# Gripping a helix and a loop on a bacterial isomerase

How can a small protein hold a surface where greasy side chains sit beside acids and exposed backbone? Burying hydrocarbon is favorable, but each polar group stripped of water needs a new hydrogen-bond partner. That was the problem posed by a helix-and-loop patch on 5-carboxymethyl-2-hydroxymuconate isomerase from Rhodobacterales.

Target sequence: MPHVVIDFSDGLETAHDMTRLCSDVFEALILDAEISAPALKVRARPQPFFRIGTEPATFAHATLYLLEGRDDDTKARLSDIVLRAMDGVMPTVGSLSVDVRDMNRAAYAKRLKG

The starting minibinder, 77 residues long: STPEEDEAMIDRMGDGFLDALLRYSAEHPDNPDHRTMAALALGAKADGEYARYYKSNILYLLQRYVPPETVEELLGQ

Folding the sequences together gives this model.
Amino acid sequence: MPHVVIDFSDGLETAHDMTRLCSDVFEALILDAEISAPALKVRARPQPFFRIGTEPATFAHATLYLLEGRDDDTKARLSDIVLRAMDGVMPTVGSLSVDVRDMNRAAYAKRLKG
Amino acid sequence: STPEEDEAMIDRMGDGFLDALLRYSAEHPDNPDHRTMAALALGAKADGEYARYYKSNILYLLQRYVPPETVEELLGQ
Repeated sequence: MPHVVIDFSDGLETAHDMTRLCSDVFEALILDAEISAPALKVRARPQPFFRIGTEPATFAHATLYLLEGRDDDTKARLSDIVLRAMDGVMPTVGSLSVDVRDMNRAAYAKRLKG
Repeated sequence: STPEEDEAMIDRMGDGFLDALLRYSAEHPDNPDHRTMAALALGAKADGEYARYYKSNILYLLQRYVPPETVEELLGQ
């Protein structure tokens, strides 16, 4: 059920391997006992229109969606894992950030094909 | 695999298996997936309360990235 969505400034994919970004975030997260590998999904998408205040004027922002119920210490630990994995792949990006969002447990639905 | 088969494999992941997986990973230092399996094995050894969760993630990687014959050799430890 955890989803990671990475929004990045268009053009980063010419200097960085976005498939490796997704793989490295995936592998970093499954080292934590809170994360079940079969349930984790990671994706990255370019943002063609943006303005930011940093120099270099590039960014990547990950949103980690978790089912509700985890405490702030757990969320902070998981967001730090994602941030460090992103920094490892993209050390030259001007702004890296991670937010954690709760998914409504009563409303979340999924189907896995075995 | 079925949930029952997965649980049976996880039950076989004792200290002998974890040590064998660490040695196997050391023999394949060029594969990032093997480094991830080694880190999970160390987590399982260090954190008995959560060992089953680390082992579940090891199983996921074994089923995708390690030949079945090699998996059985490791589980036989």

The structures and binding effects described here may be plausible, but all were computed, not measured. Each variant was built on the running best and compared with it, and every edit was to the binder. The starting design had no reliably predicted position on the target.

## 1. Y54I

Consider Y54I, which was predicted to worsen binding. It replaced an aromatic ring in binder helix 4 with a smaller, branched hydrocarbon. Neither version could be placed on the target with confidence, so contacts could not explain the loss.

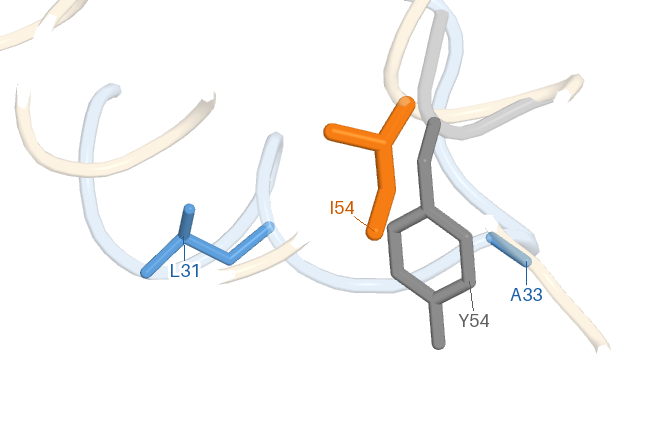
The Y54I edit, with the old side chain in gray, the new one in orange, and target Leu31 and Ala33 in blue. These views use one predicted model apiece and draw its polar contacts as dashes; some don't hold up in repeat predictions, and the text doesn't count them.

## 2. L40H and Y60N

Let's talk about L40H with Y60N, a pair that hurt modelled binding. Both edits made the binder more polar, in helices 3 and 4 respectively. Losing hydrophobic surface may have mattered, but the docking remained uncertain and neither edit was tried alone.

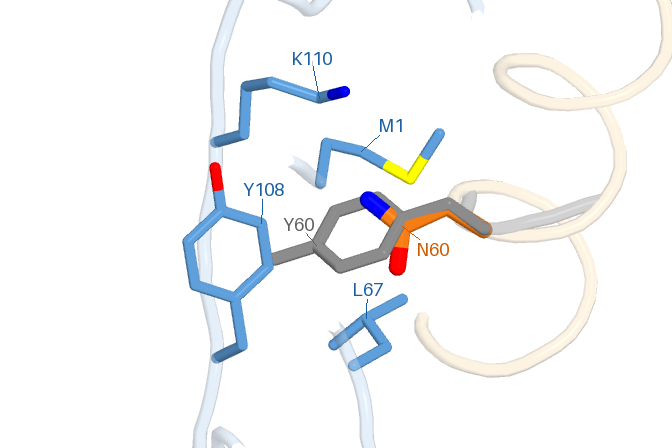
Y60N, with the old binder laid onto the new pose and target Met1, Leu67, Tyr108 and Lys110 drawn.

## 3. Y60Q and L61F

The Y60Q and L61F variant was expected to bind less avidly than the running best. Helix 4 lost a ring at one position and gained one at the next. With no dependable picture of either complex, the cause stayed unclear.

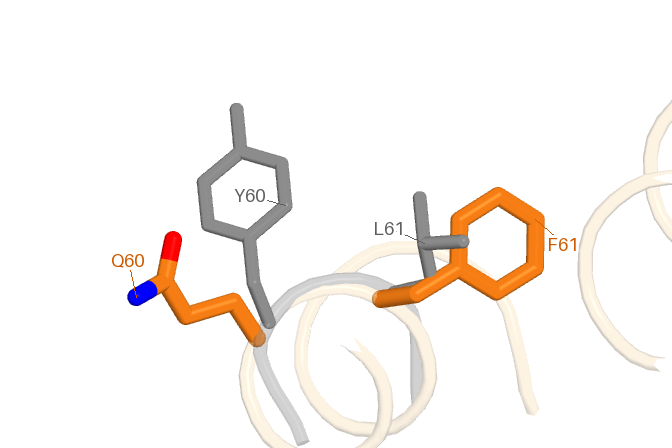
Y60Q and L61F, with the old binder superimposed on the new pose and no target residue near enough to draw.

## 4. Y53W

Consider Y53W, which weakened predicted binding. Tryptophan offered a broader aromatic face on helix 4, but the binder still found no settled position, leaving no contacts to interpret. The starting design remained the running best.

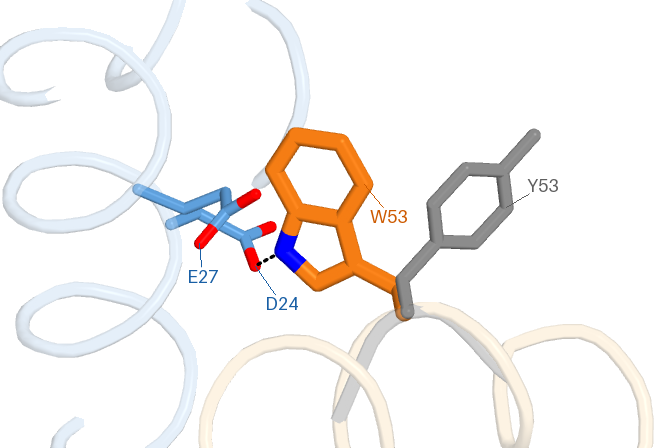
Y53W, with the old binder overlaid on the new pose, beside target Asp24 and Glu27.

## 5. D33H

Let's talk about D33H. It helped predicted binding greatly. The binder now took up a well-defined position, with His33, in one of its loops, hydrogen-bonded to target Glu27. The old aspartate would probably have repelled that glutamate, whereas histidine can donate a hydrogen bond to a carboxylate. D33H was carried forward.

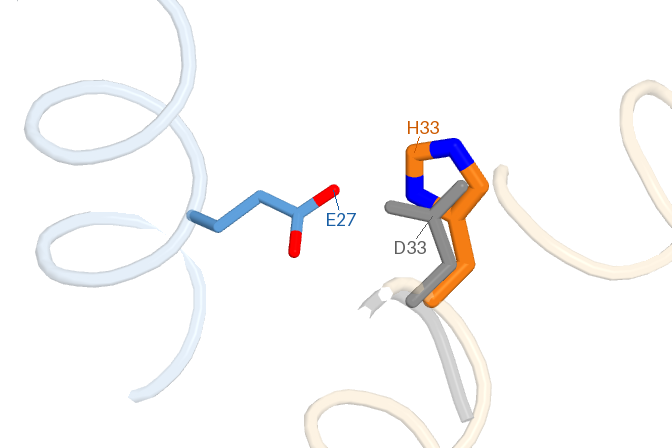
The D33H edit beside target Glu27.

## 6. Y54W

The Y54W variant was predicted to bind far less avidly than the running best. Binder Tyr54 rested against target Ala33, and tryptophan kept that contact while also reaching Leu31. The contacts alone did not explain the drop, though the larger ring may have fitted awkwardly. Tyrosine stayed.

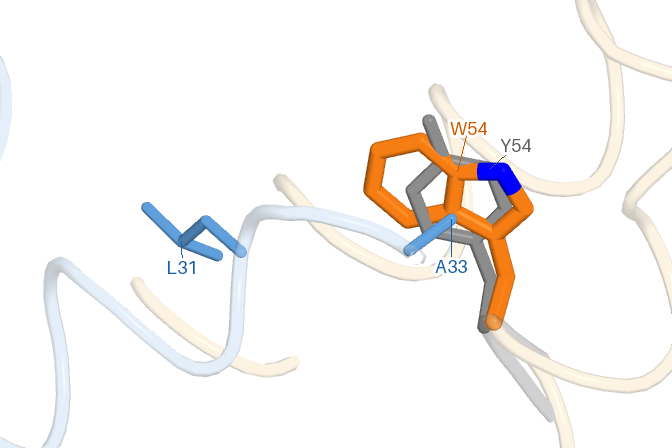
Y54W with target Leu31 and Ala33.

## 7. M9L

Consider M9L, which left computed binding about the same. Neither methionine nor leucine at this helix 1 position made lasting contact with the target, so exchanging one hydrophobic side chain for another plausibly mattered little. The edit was not kept.

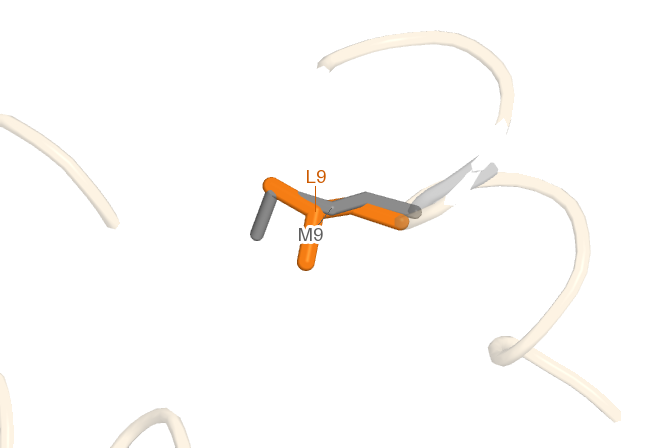
M9L, with no target residue close enough to show.

## 8. G43R and Y53A

Let's turn to G43R with Y53A, which together strengthened modelled binding by a wide margin. Gly43 in binder helix 3 had made no consistent contact. Arginine lay against target Leu31 and hydrogen-bonded to its backbone, a job suited to a long hydrocarbon stem with a polar tip. In helix 4, Ala53 touched target Ala33 as tyrosine had, with much less bulk.

The gain could have come from the new arginine contacts, from reduced crowding, or from both. Both edits joined D33H in the running best.

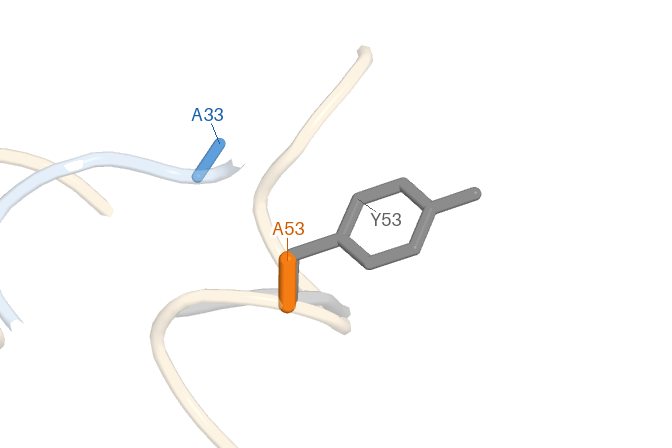
The Y53A edit next to target Ala33.

## 9. L40V

The L40V variant was expected to bind much less avidly than the running best. Both side chains met target Leu31 from binder helix 3, so no lost partner explained the result. Valine is shorter and less comfortable in a helix, which may have loosened the fit. Leucine was retained.

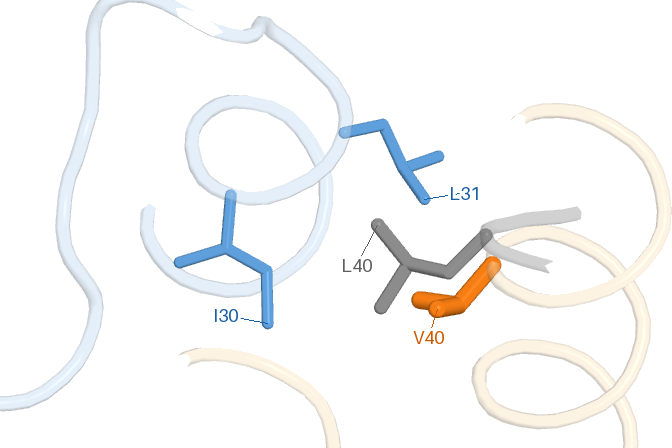
L40V with target Ile30 and Leu31.

## 10. T36W

Consider T36W, which sharply worsened predicted binding. Thr36 in binder helix 3 hydrogen-bonded to target Glu27 and nestled against both Glu27 and Ile30. Tryptophan preserved the Glu27 interactions but lost Ile30. Threonine, which stayed, seemed to suit this boundary between acid and hydrocarbon with its compact pairing of hydroxyl and methyl groups.

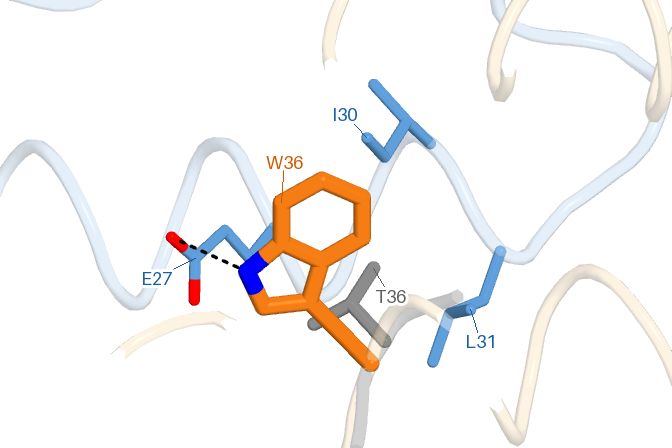
T36W among target Glu27, Ile30 and Leu31.

## 11. N57H

Let's talk about N57H. It badly hurt computed binding and was dropped. Asn57 in binder helix 4 hydrogen-bonded to the backbone of target Ile30, Ile35 and Ala37, and also leaned on Ala37. With histidine, the binder could no longer be placed reliably. Asparagine's amide both donates and accepts hydrogen bonds, in a geometry that a ring probably could not copy.

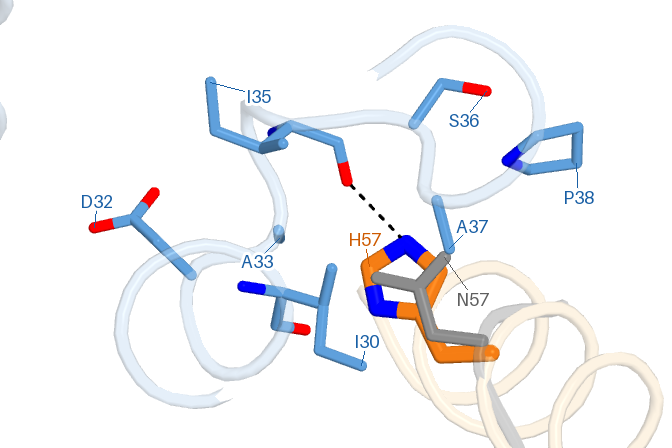
N57H with target Ile30, Asp32, Ala33, Ile35, Ser36, Ala37 and Pro38.

## 12. A53H and Y60L

The A53H and Y60L variant was predicted to bind far more weakly than the running best. Both helix 4 positions kept their target partners: Ala33 for His53, and Phe26, Ala37 and Pro38 for Leu60. Binder Leu40 even gained contact with target Ile30. Crowding at position 53 or loss of the ring at 60 might have been responsible, but the contacts did not settle it. Neither edit was kept.

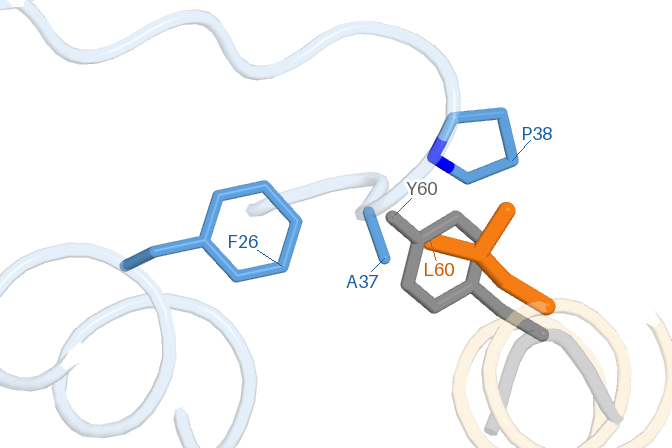
Y60L against target Phe26, Ala37 and Pro38.

## 13. A53W

Consider A53W, which reduced predicted affinity. The much larger side chain still reached only target Ala33. Tryptophan had also fared worse than tyrosine here in variant 4, suggesting that this position had little use for bulk. Alanine remained.

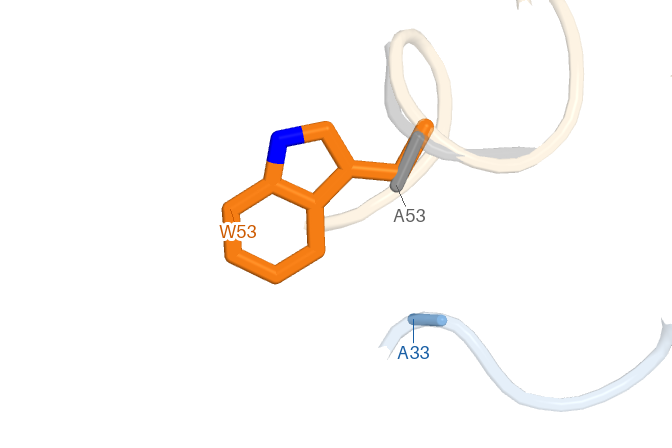
A53W beside target Ala33.

## 14. Y50M and Y54N

Let's look at Y50M with Y54N, which severely weakened modelled binding. Binder Tyr50, in a loop, and Tyr54, in helix 4, had both pressed against target Ala33. Without them the binder's placement became uncertain. The rings may have sheltered that small residue together, although their separate contributions were unresolved. Both tyrosines stayed.

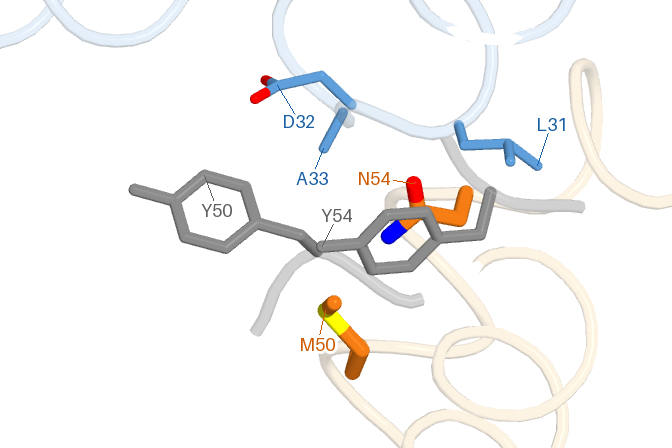
Y50M and Y54N near target Leu31, Asp32 and Ala33.

## 15. Y60W

The Y60W variant was expected to bind less avidly than the running best, and was set aside. Tryptophan covered target Phe26, Ala37 and Pro38 just as tyrosine had, and binder His33 gained packing against target Glu27. These contacts gave no clear reason for the decline. Tyrosine may simply have matched the patch's shape better.

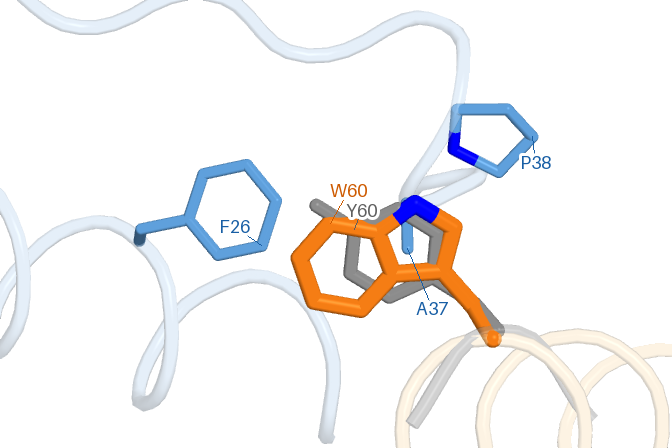
Y60W with target Phe26, Ala37 and Pro38.

## 16. N57T

Consider N57T, which greatly worsened predicted binding. Threonine touched target Ile30 but made none of asparagine's backbone hydrogen bonds. Binder Thr36 also lost its packing against target Glu27, as did binder Ala39 against target Leu31. Together with N57H, this suggested that the amide helped seat the wider interface. Asparagine was kept.

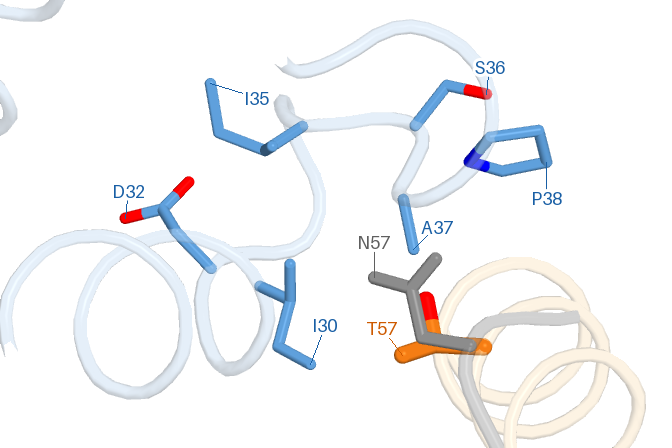
N57T with target Ile30, Asp32, Ile35, Ser36, Ala37 and Pro38.

## The overall best design

Variant 8, carrying D33H, G43R and Y53A, was the best overall. It had a confidently modelled interface and was predicted to bind far better than the start.

Its sequence: STPEEDEAMIDRMGDGFLDALLRYSAEHPDNPHHRTMAALALRAKADGEYARAYKSNILYLLQRYVPPETVEELLGQ

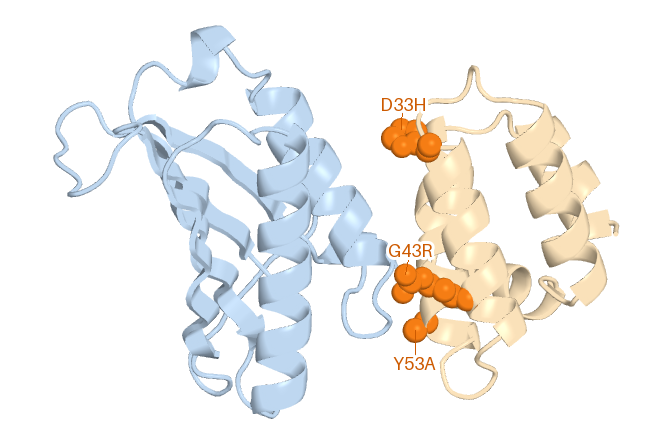
The whole final complex, with the target in pale blue, the binder in pale orange, and side chains that differ from the start as orange spheres.

## What this target wants from a binder

The predictions favored well-placed hydrogen bonds surrounded by closely fitted packing. On the polar side, that meant binder His33 and a compact Thr36 facing target Glu27, and the Asn57 amide engaging the target backbone. A long Arg43 reaching target Leu31 was favored in combination with a small Ala53.

For packing, the preferred design set Ala39 and Leu40 against target Leu31, and Leu61 against target Ile30. The rings of Tyr50 and Tyr54 met target Ala33, while Tyr60 covered target Phe26, Ala37 and Pro38.

The predictions argued against an acid at binder position 33, valine at 40, histidine or threonine at 57, and removing the rings at 50 and 54 together. Nor did they reward sheer size: tryptophan at 36, 53, 54 or 60 lowered predicted binding, even where it added contacts.